Side-chain swaps in an antibody against an ANTAR domain-containing protein

A glycine just past the end of a helix marked the site on the target, an ANTAR domain-containing protein from Nocardiaceae. Having no side chain, it let the binder, an antibody Fv, come close to its backbone. All structures and binding effects described here were predicted, and none was measured.

Target: MMNAAIQVQNARALDNAVQLTEQLEKALGSRAAIDQAIGILISRTGCSDAEGYDTLRSIGRTEQKRTAVVAQAMVAESRNAARPRHRHTWIG

Starting design: VH: QVQLVQSGAEVKKPGASVKVSCKASGYTFTDHTINWMRQAPGQGLEWMGWINPKNGRTKYADKFQGRVTFTLDTSISTAYMELSRLRSDDTAVYYCARNNHKLYAFDYWGQGTLVTVSS VL: DVVMTQSPLSLPVTLGQPASISCRSSQSSVSIFYPHFLHWYLQKPGQSPQLLIYKVSNRASGVPDRFSGSGSGTDFTLKISRVEAEDVGVYYCMQNFQTPGTFGQGTKLEIK

Co-folded model of the target and the binder:
């Protein structure tokens, strides 16, 4: 009885920890993508951080997508375009 | 009323350098990048790069890397483009333009500066 | 570099008739971003370029409503519903998403 109750509580705690870890990884991935996409826009046009973010939000409103989703797409397209290319010329 | 006014036409020999100015008025100079384009006679537009007046950062198109330099004098809201080791195929009209950071488009252009390179 | 290909390169049009100019990106995959960074410029004879249409379909300040833009993916179109004499010049599409920003070759519109 007591050993079975402890095992159930341990299984719930592990499941809660896994769920929280997944939520945190998702949130960290979304924020990192937004920061990276802002960096892409700054590098390409010289805009400010705020202007870069506002651009991502504006695209999101037009495309009916969340800002994080727009950012993830921009990072993905830039990563593909940057591999074996002119990577150093736009770090600028 | 936003305005970009460029320096006058220049005639240069091969191997020389040219420095074109672009004076901005009617907006906060540090809020927008200045982009440089050129147009050879009878040809299309070619982007050369930008300078950010807020922080002095530059980006140069690969074709011009090592020959072009963008500079600023923020006290008089002026950007400069210097192109060195001129060749006859550098003969073109050179334009400055402001990048509108909300539109990501060049919304105001200078009148252009003809640079002629001839022996 | 992304190549922007315009068609036609020469466009003679009868006054009052419609005109259409196409612009295609060399990028093979559809991108949600080009509509936000694709613009049209008009260079009238003896003048510097001027912004005509921004973000595919938005008219710049002072541009008459006979000008319209459309397109998505890699294909974009500028239309003039009724050409007037003041519309003569060279039309350029331009993408400002991939570095370097690139212009099409230009389409010269003339009244025949």

HC and LC denote the antibody's heavy and light chains, each numbered sequentially. At the start, HC residues gathered around target Arg44, Thr45 and Gly46, while the first LC binding loop covered a helical surface that included target Ile59 and Met74. Each mutant was built on and compared with the template, the best design so far.

The mutant HC p.Thr33Pro + HC p.Arg57Asn showed parity in predicted affinity. Proline rested on target Gly46 as threonine had, and neither residue at HC 57 made a lasting contact. The pose shifted without evident benefit, and neither swap was kept.

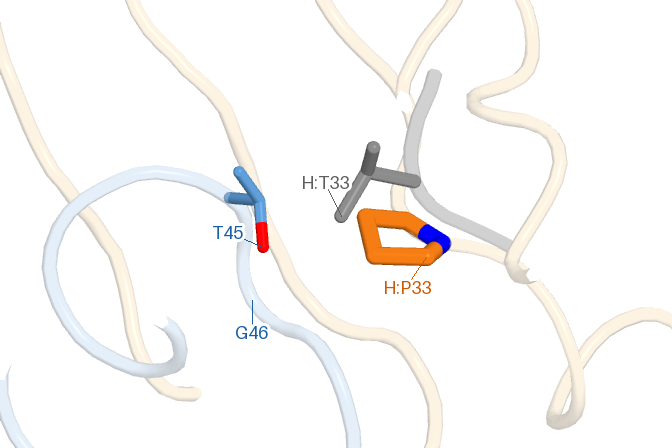
HC p.Thr33Pro is shown near target Thr45 and Gly46, with the old side chain gray, the new one orange and target residues blue. These views use one predicted model apiece and draw its polar contacts as dashes; only those that persist from model to model count as bonds in the text.

Should LC p.Val56Thr be made, the prediction ran, recognition of the target would improve. Neither side chain engaged the target, so the effect was presumably indirect. Elsewhere, HC Trp50 settled against target Ser43 and LC Phe97 against target Glu77, while HC His101 lost its hydrogen bond to target Glu51. This mutant became the template.

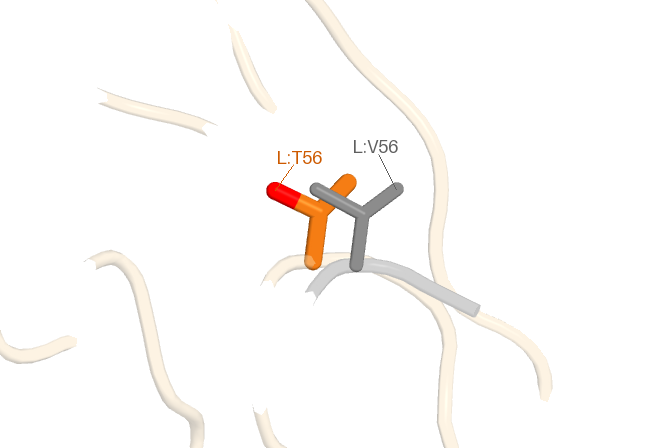
LC p.Val56Thr is shown with no target residue near enough to draw.

When LC p.Phe37Leu was introduced, modelled binding declined. The phenylalanine had lain against target Leu41 and Ile59, whereas leucine only grazed Leu41. The smaller side chain probably could not span this hydrophobic patch, and phenylalanine stayed.

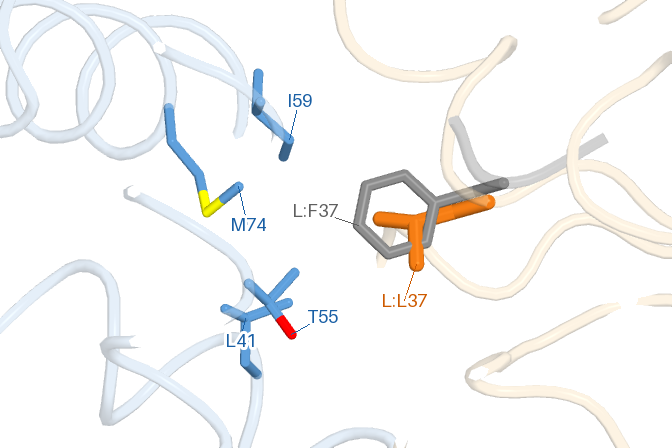
LC p.Phe37Leu is shown with target Leu41, Thr55, Ile59 and Met74.

The mutant LC p.Phe33Arg showed a large loss of predicted affinity and was dropped. The ring had covered target Ile59, Val70, Ala73, Met74 and Glu77. The arginine mutant could not be placed reliably, so its contacts were unknown, but burying a charge on this mostly nonpolar surface was a plausible cost.

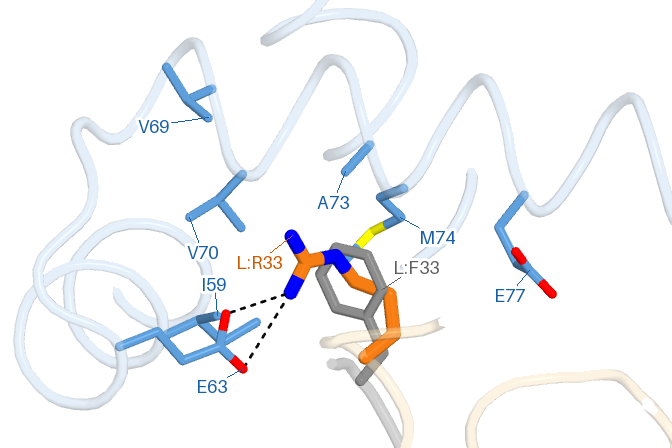
LC p.Phe33Arg appears among target residues including Ile59, Val70, Met74 and Glu77.

With HC p.Asp31Tyr + HC p.Trp50Tyr, recognition was expected to continue unaltered. HC Tyr31 brushed target Glu51, where aspartate had made no stable contact. HC Tyr50 still lay on target Thr45 and Gly46, and hydrogen-bonded to the backbone of Ile42 and Ser43 instead of Ser43 and Arg44. Another aromatic hydrogen-bond donor apparently served here, but the template stood.

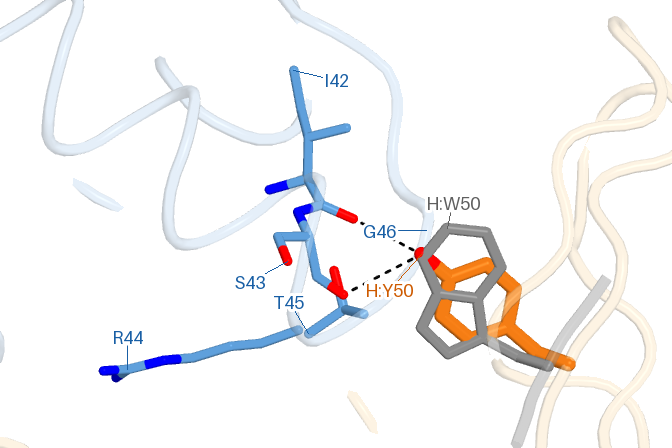
HC p.Trp50Tyr is shown along target Ile42 through Gly46.

When LC p.Ser31Lys + LC p.Gly101Ala entered the template, predicted binding improved. Lysine gave up the serine's hydrogen bond to target Glu77, and LC 101 had no regular target partner before or after. Elsewhere, HC Lys59 gained a hydrogen bond to target Ser43, and LC Val30 met target Glu77. This comparison alone could not apportion credit, and both swaps were carried forward.

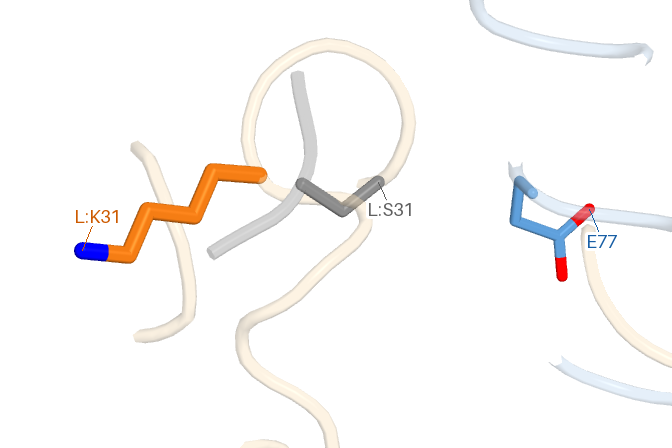
LC p.Ser31Lys is shown beside target Glu77.

The reversal LC p.Lys31Ser gave parity in computed affinity, although serine recovered its hydrogen bond to target Glu77. The template kept lysine. By inference, the preceding gain came from LC Ala101, perhaps because alanine restrained the loop more than glycine had.

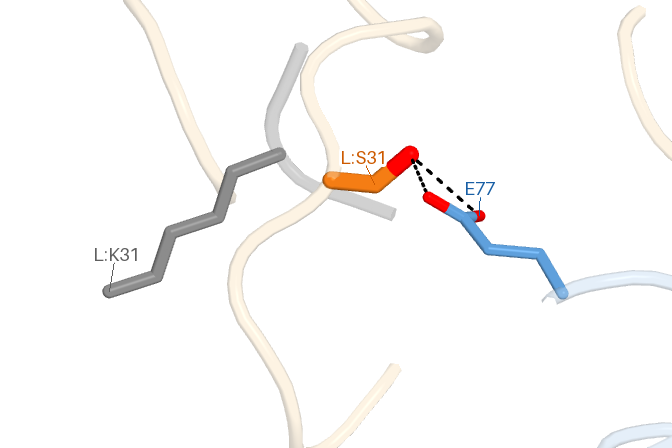
LC p.Lys31Ser is shown beside target Glu77.

Should HC p.Tyr104Leu + LC p.Lys31Ser be made, recognition was predicted to improve. Tyrosine had touched target Thr45, Cys47 and Thr55 and hydrogen-bonded to the last, while leucine kept only the packing against Thr55. LC Ser31 again bonded to target Glu77. Since serine alone had made little difference, leucine was the likely cause, though its reduced contacts did not explain why. Both swaps joined the template.

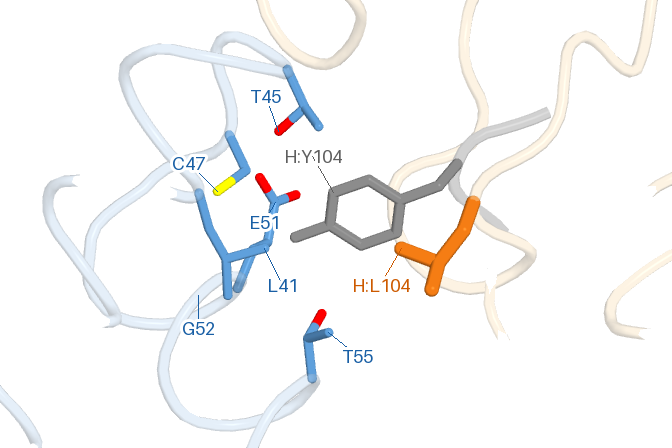
HC p.Tyr104Leu appears among target residues including Leu41, Thr45, Cys47 and Thr55.

When HC p.Trp50Thr was introduced, modelled binding fell steeply. Tryptophan had covered target Arg44, Thr45 and Gly46 and hydrogen-bonded to the Arg44 backbone, and threonine held none of these contacts. The pose moved, and HC Lys59 lost its bonds to target Ser43. Read alongside the tolerated tyrosine, this suggested that the helix end needed a broad ring against it. Tryptophan stayed.

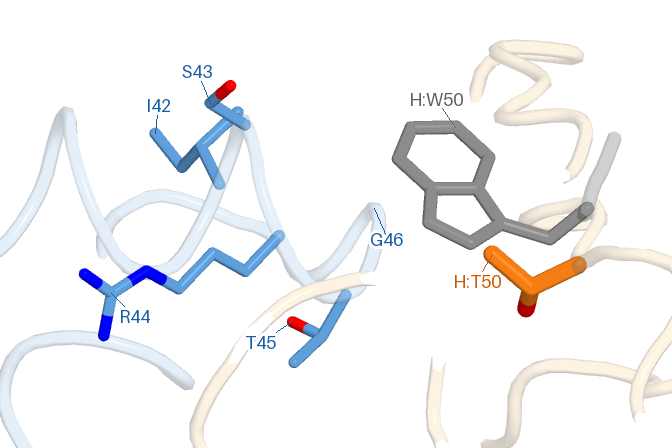
HC p.Trp50Thr is shown along target Ile42 through Gly46.

The mutant HC p.Asn99Asp + LC p.Phe97Tyr roughly matched the template in predicted affinity and was set aside. Either residue at HC 99 only skimmed target Thr45. LC Tyr97 kept its backbone hydrogen bond to target Arg44 and exchanged packing against Met74 for a hydrogen bond to Glu77, possibly an even trade.

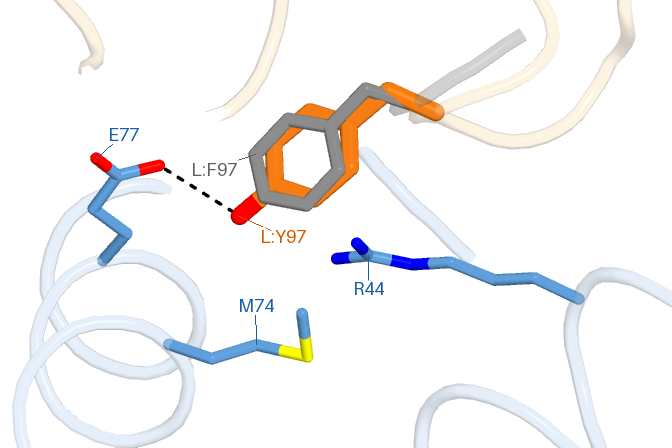
LC p.Phe97Tyr is shown with target Arg44, Met74 and Glu77.

With HC p.Thr33Val, recognition was expected to remain much the same. Valine, similar to threonine in shape, sat on target Gly46 just as threonine had, so the hydroxyl seemed dispensable. The template was unchanged.

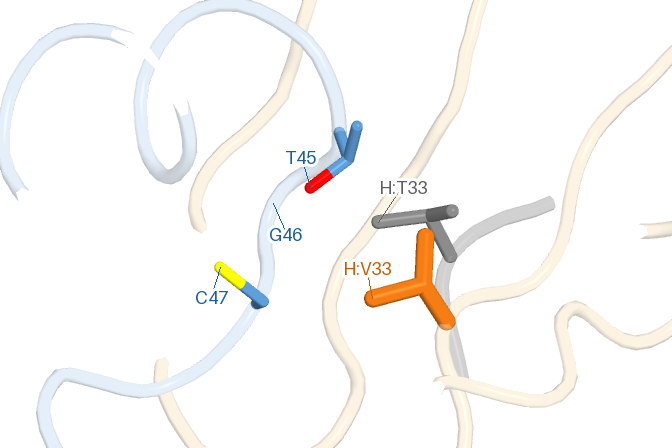
HC p.Thr33Val is shown with target Thr45, Gly46 and Cys47.

When HC p.His101Phe was introduced, computed binding held steady. Phenylalanine retained the histidine's contacts with target Cys47 and Glu51 and also reached Thr45 and Gly46. A wider footprint did not by itself make a better design, and histidine remained.

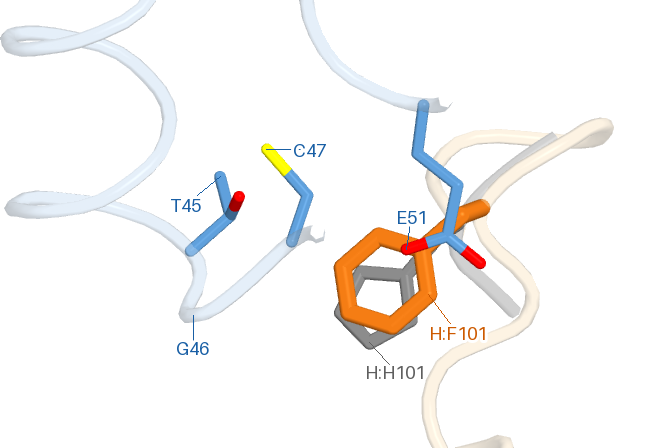
HC p.His101Phe is shown with target Thr45, Gly46, Cys47 and Glu51.

The mutant HC p.Lys59Leu left predicted affinity about level and was not adopted. Lysine had hydrogen-bonded to the backbone and side chain of target Ser43, whereas leucine leaned on Arg44. The new packing may have offset the lost polar contacts.

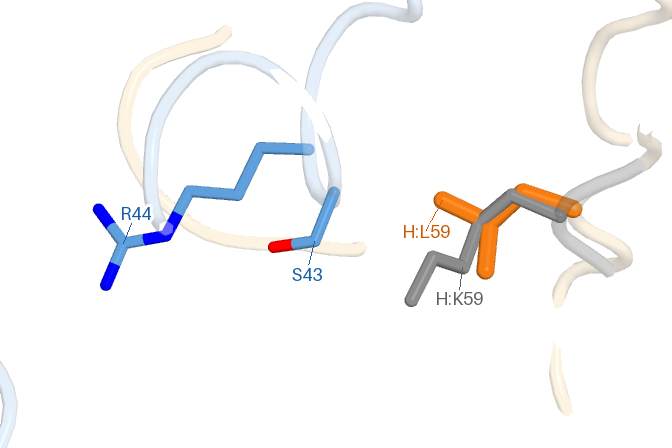
HC p.Lys59Leu is shown with target Ser43 and Arg44.

Should LC p.Phe33Pro be made, recognition was predicted to deteriorate. Of the patch under the phenylalanine, proline reached only target Met74, and nearby LC Ser31 lost its bond to target Glu77. Proline probably left too much nonpolar surface uncovered and may also have distorted the loop. The swap was discarded.

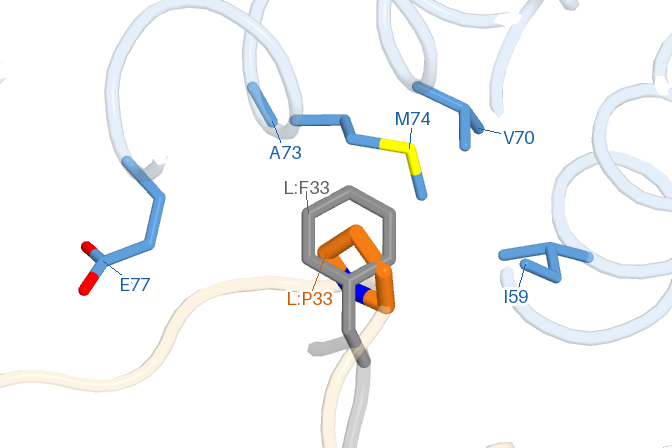
LC p.Phe33Pro is shown with target Ile59, Val70, Ala73, Met74 and Glu77.

When HC p.Asp31Glu + LC p.Phe97Trp was introduced, modelled binding stayed about the same. HC 31 remained at the fringe of target Glu51. LC Trp97 preserved the backbone bond to target Arg44 and the contact with Met74, adding packing against Arg44 and Glu77 and a hydrogen bond to Glu77. Meanwhile LC Ile32 lost touch with target Glu63. The template stood.

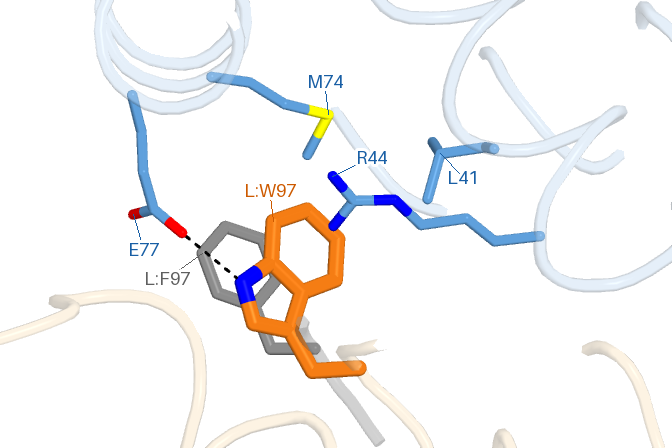
LC p.Phe97Trp is shown with target Leu41, Arg44, Met74 and Glu77.

The mutant HC p.Thr33Asp + LC p.Phe33Thr showed parity in predicted affinity. HC Asp33 left target Gly46 and only grazed Thr45. In a shifted pose, LC Thr33 lost target Ile59 but still met Val70, Ala73 and Met74, and it hydrogen-bonded to Glu77 through both backbone and side chain. LC Gln27 and Ser31 added bonds to that glutamate too. These polar contacts may have compensated for the missing ring, though the paired swap left this uncertain. Neither was kept.

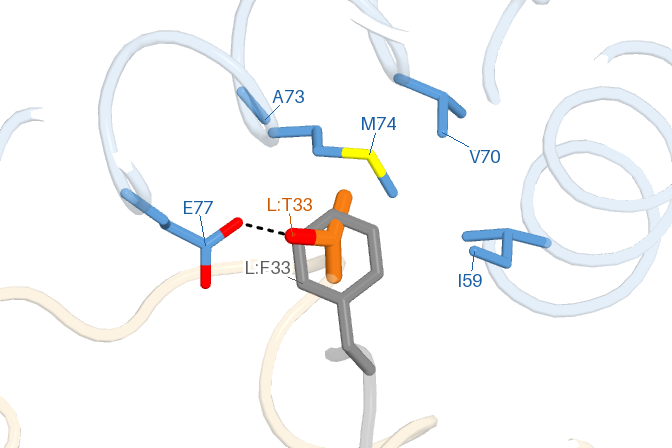
LC p.Phe33Thr is shown with target Ile59, Val70, Ala73, Met74 and Glu77.

With LC p.Ser31Phe + LC p.Phe33Trp, recognition was expected to continue largely unaltered. LC Phe31 lay against target Glu77 in place of the serine's hydrogen bond, and LC Trp33 covered the old patch except for target Val70. A larger ring apparently fitted, but the template was retained.

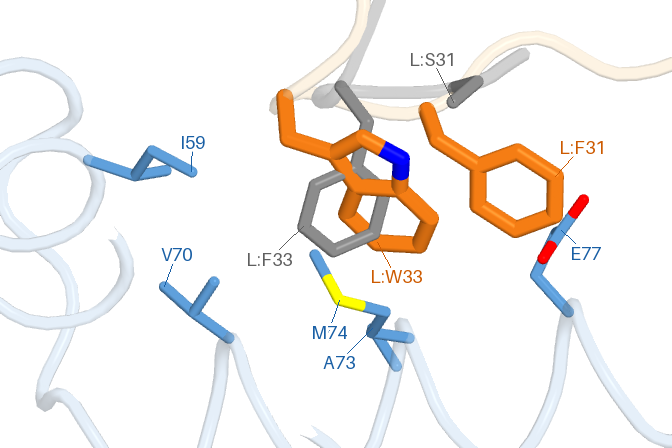
LC p.Ser31Phe + LC p.Phe33Trp is shown with target Ile59, Val70, Ala73, Met74 and Glu77.

The best design overall carried HC p.Tyr104Leu + LC p.Val56Thr + LC p.Gly101Ala, with LC 31 back at its original serine. Its predicted binding was far better than that of the start, and its interface was modelled with confidence.

Final design: VH: QVQLVQSGAEVKKPGASVKVSCKASGYTFTDHTINWMRQAPGQGLEWMGWINPKNGRTKYADKFQGRVTFTLDTSISTAYMELSRLRSDDTAVYYCARNNHKLLAFDYWGQGTLVTVSS VL: DVVMTQSPLSLPVTLGQPASISCRSSQSSVSIFYPHFLHWYLQKPGQSPQLLIYKTSNRASGVPDRFSGSGSGTDFTLKISRVEAEDVGVYYCMQNFQTPATFGQGTKLEIK

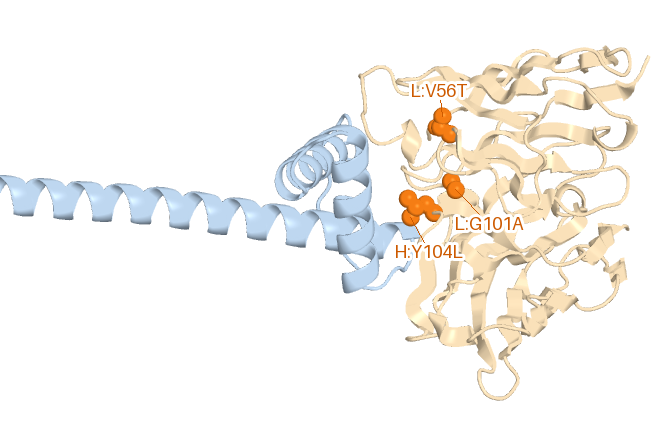
The whole final complex is shown with the target pale blue, the binder pale orange and the side chains that differ from the start as orange spheres.

Taken together, the predictions favored aromatic cover on both parts of the site. Against target Arg44 through Gly46, HC 50 did best with a ring able to donate a hydrogen bond: tryptophan or, in a paired swap, tyrosine. Beside target Leu41, LC 37 favored phenylalanine. Over target Ala73 and Met74, LC 33 suited an uncharged side chain that kept most of the hydrophobic patch covered, namely phenylalanine or, in paired swaps, tryptophan or a threonine bonded to target Glu77.

The predictions also favored leucine at HC 104 and, away from direct contact, threonine at LC 56 and probably alanine at LC 101. HC 33, HC 59, HC 101 and LC 31 tolerated the alternatives tried, and LC 97 accepted other aromatics that kept its backbone bond to target Arg44. The choices to avoid were threonine at HC 50, leucine at LC 37, and arginine or proline at LC 33.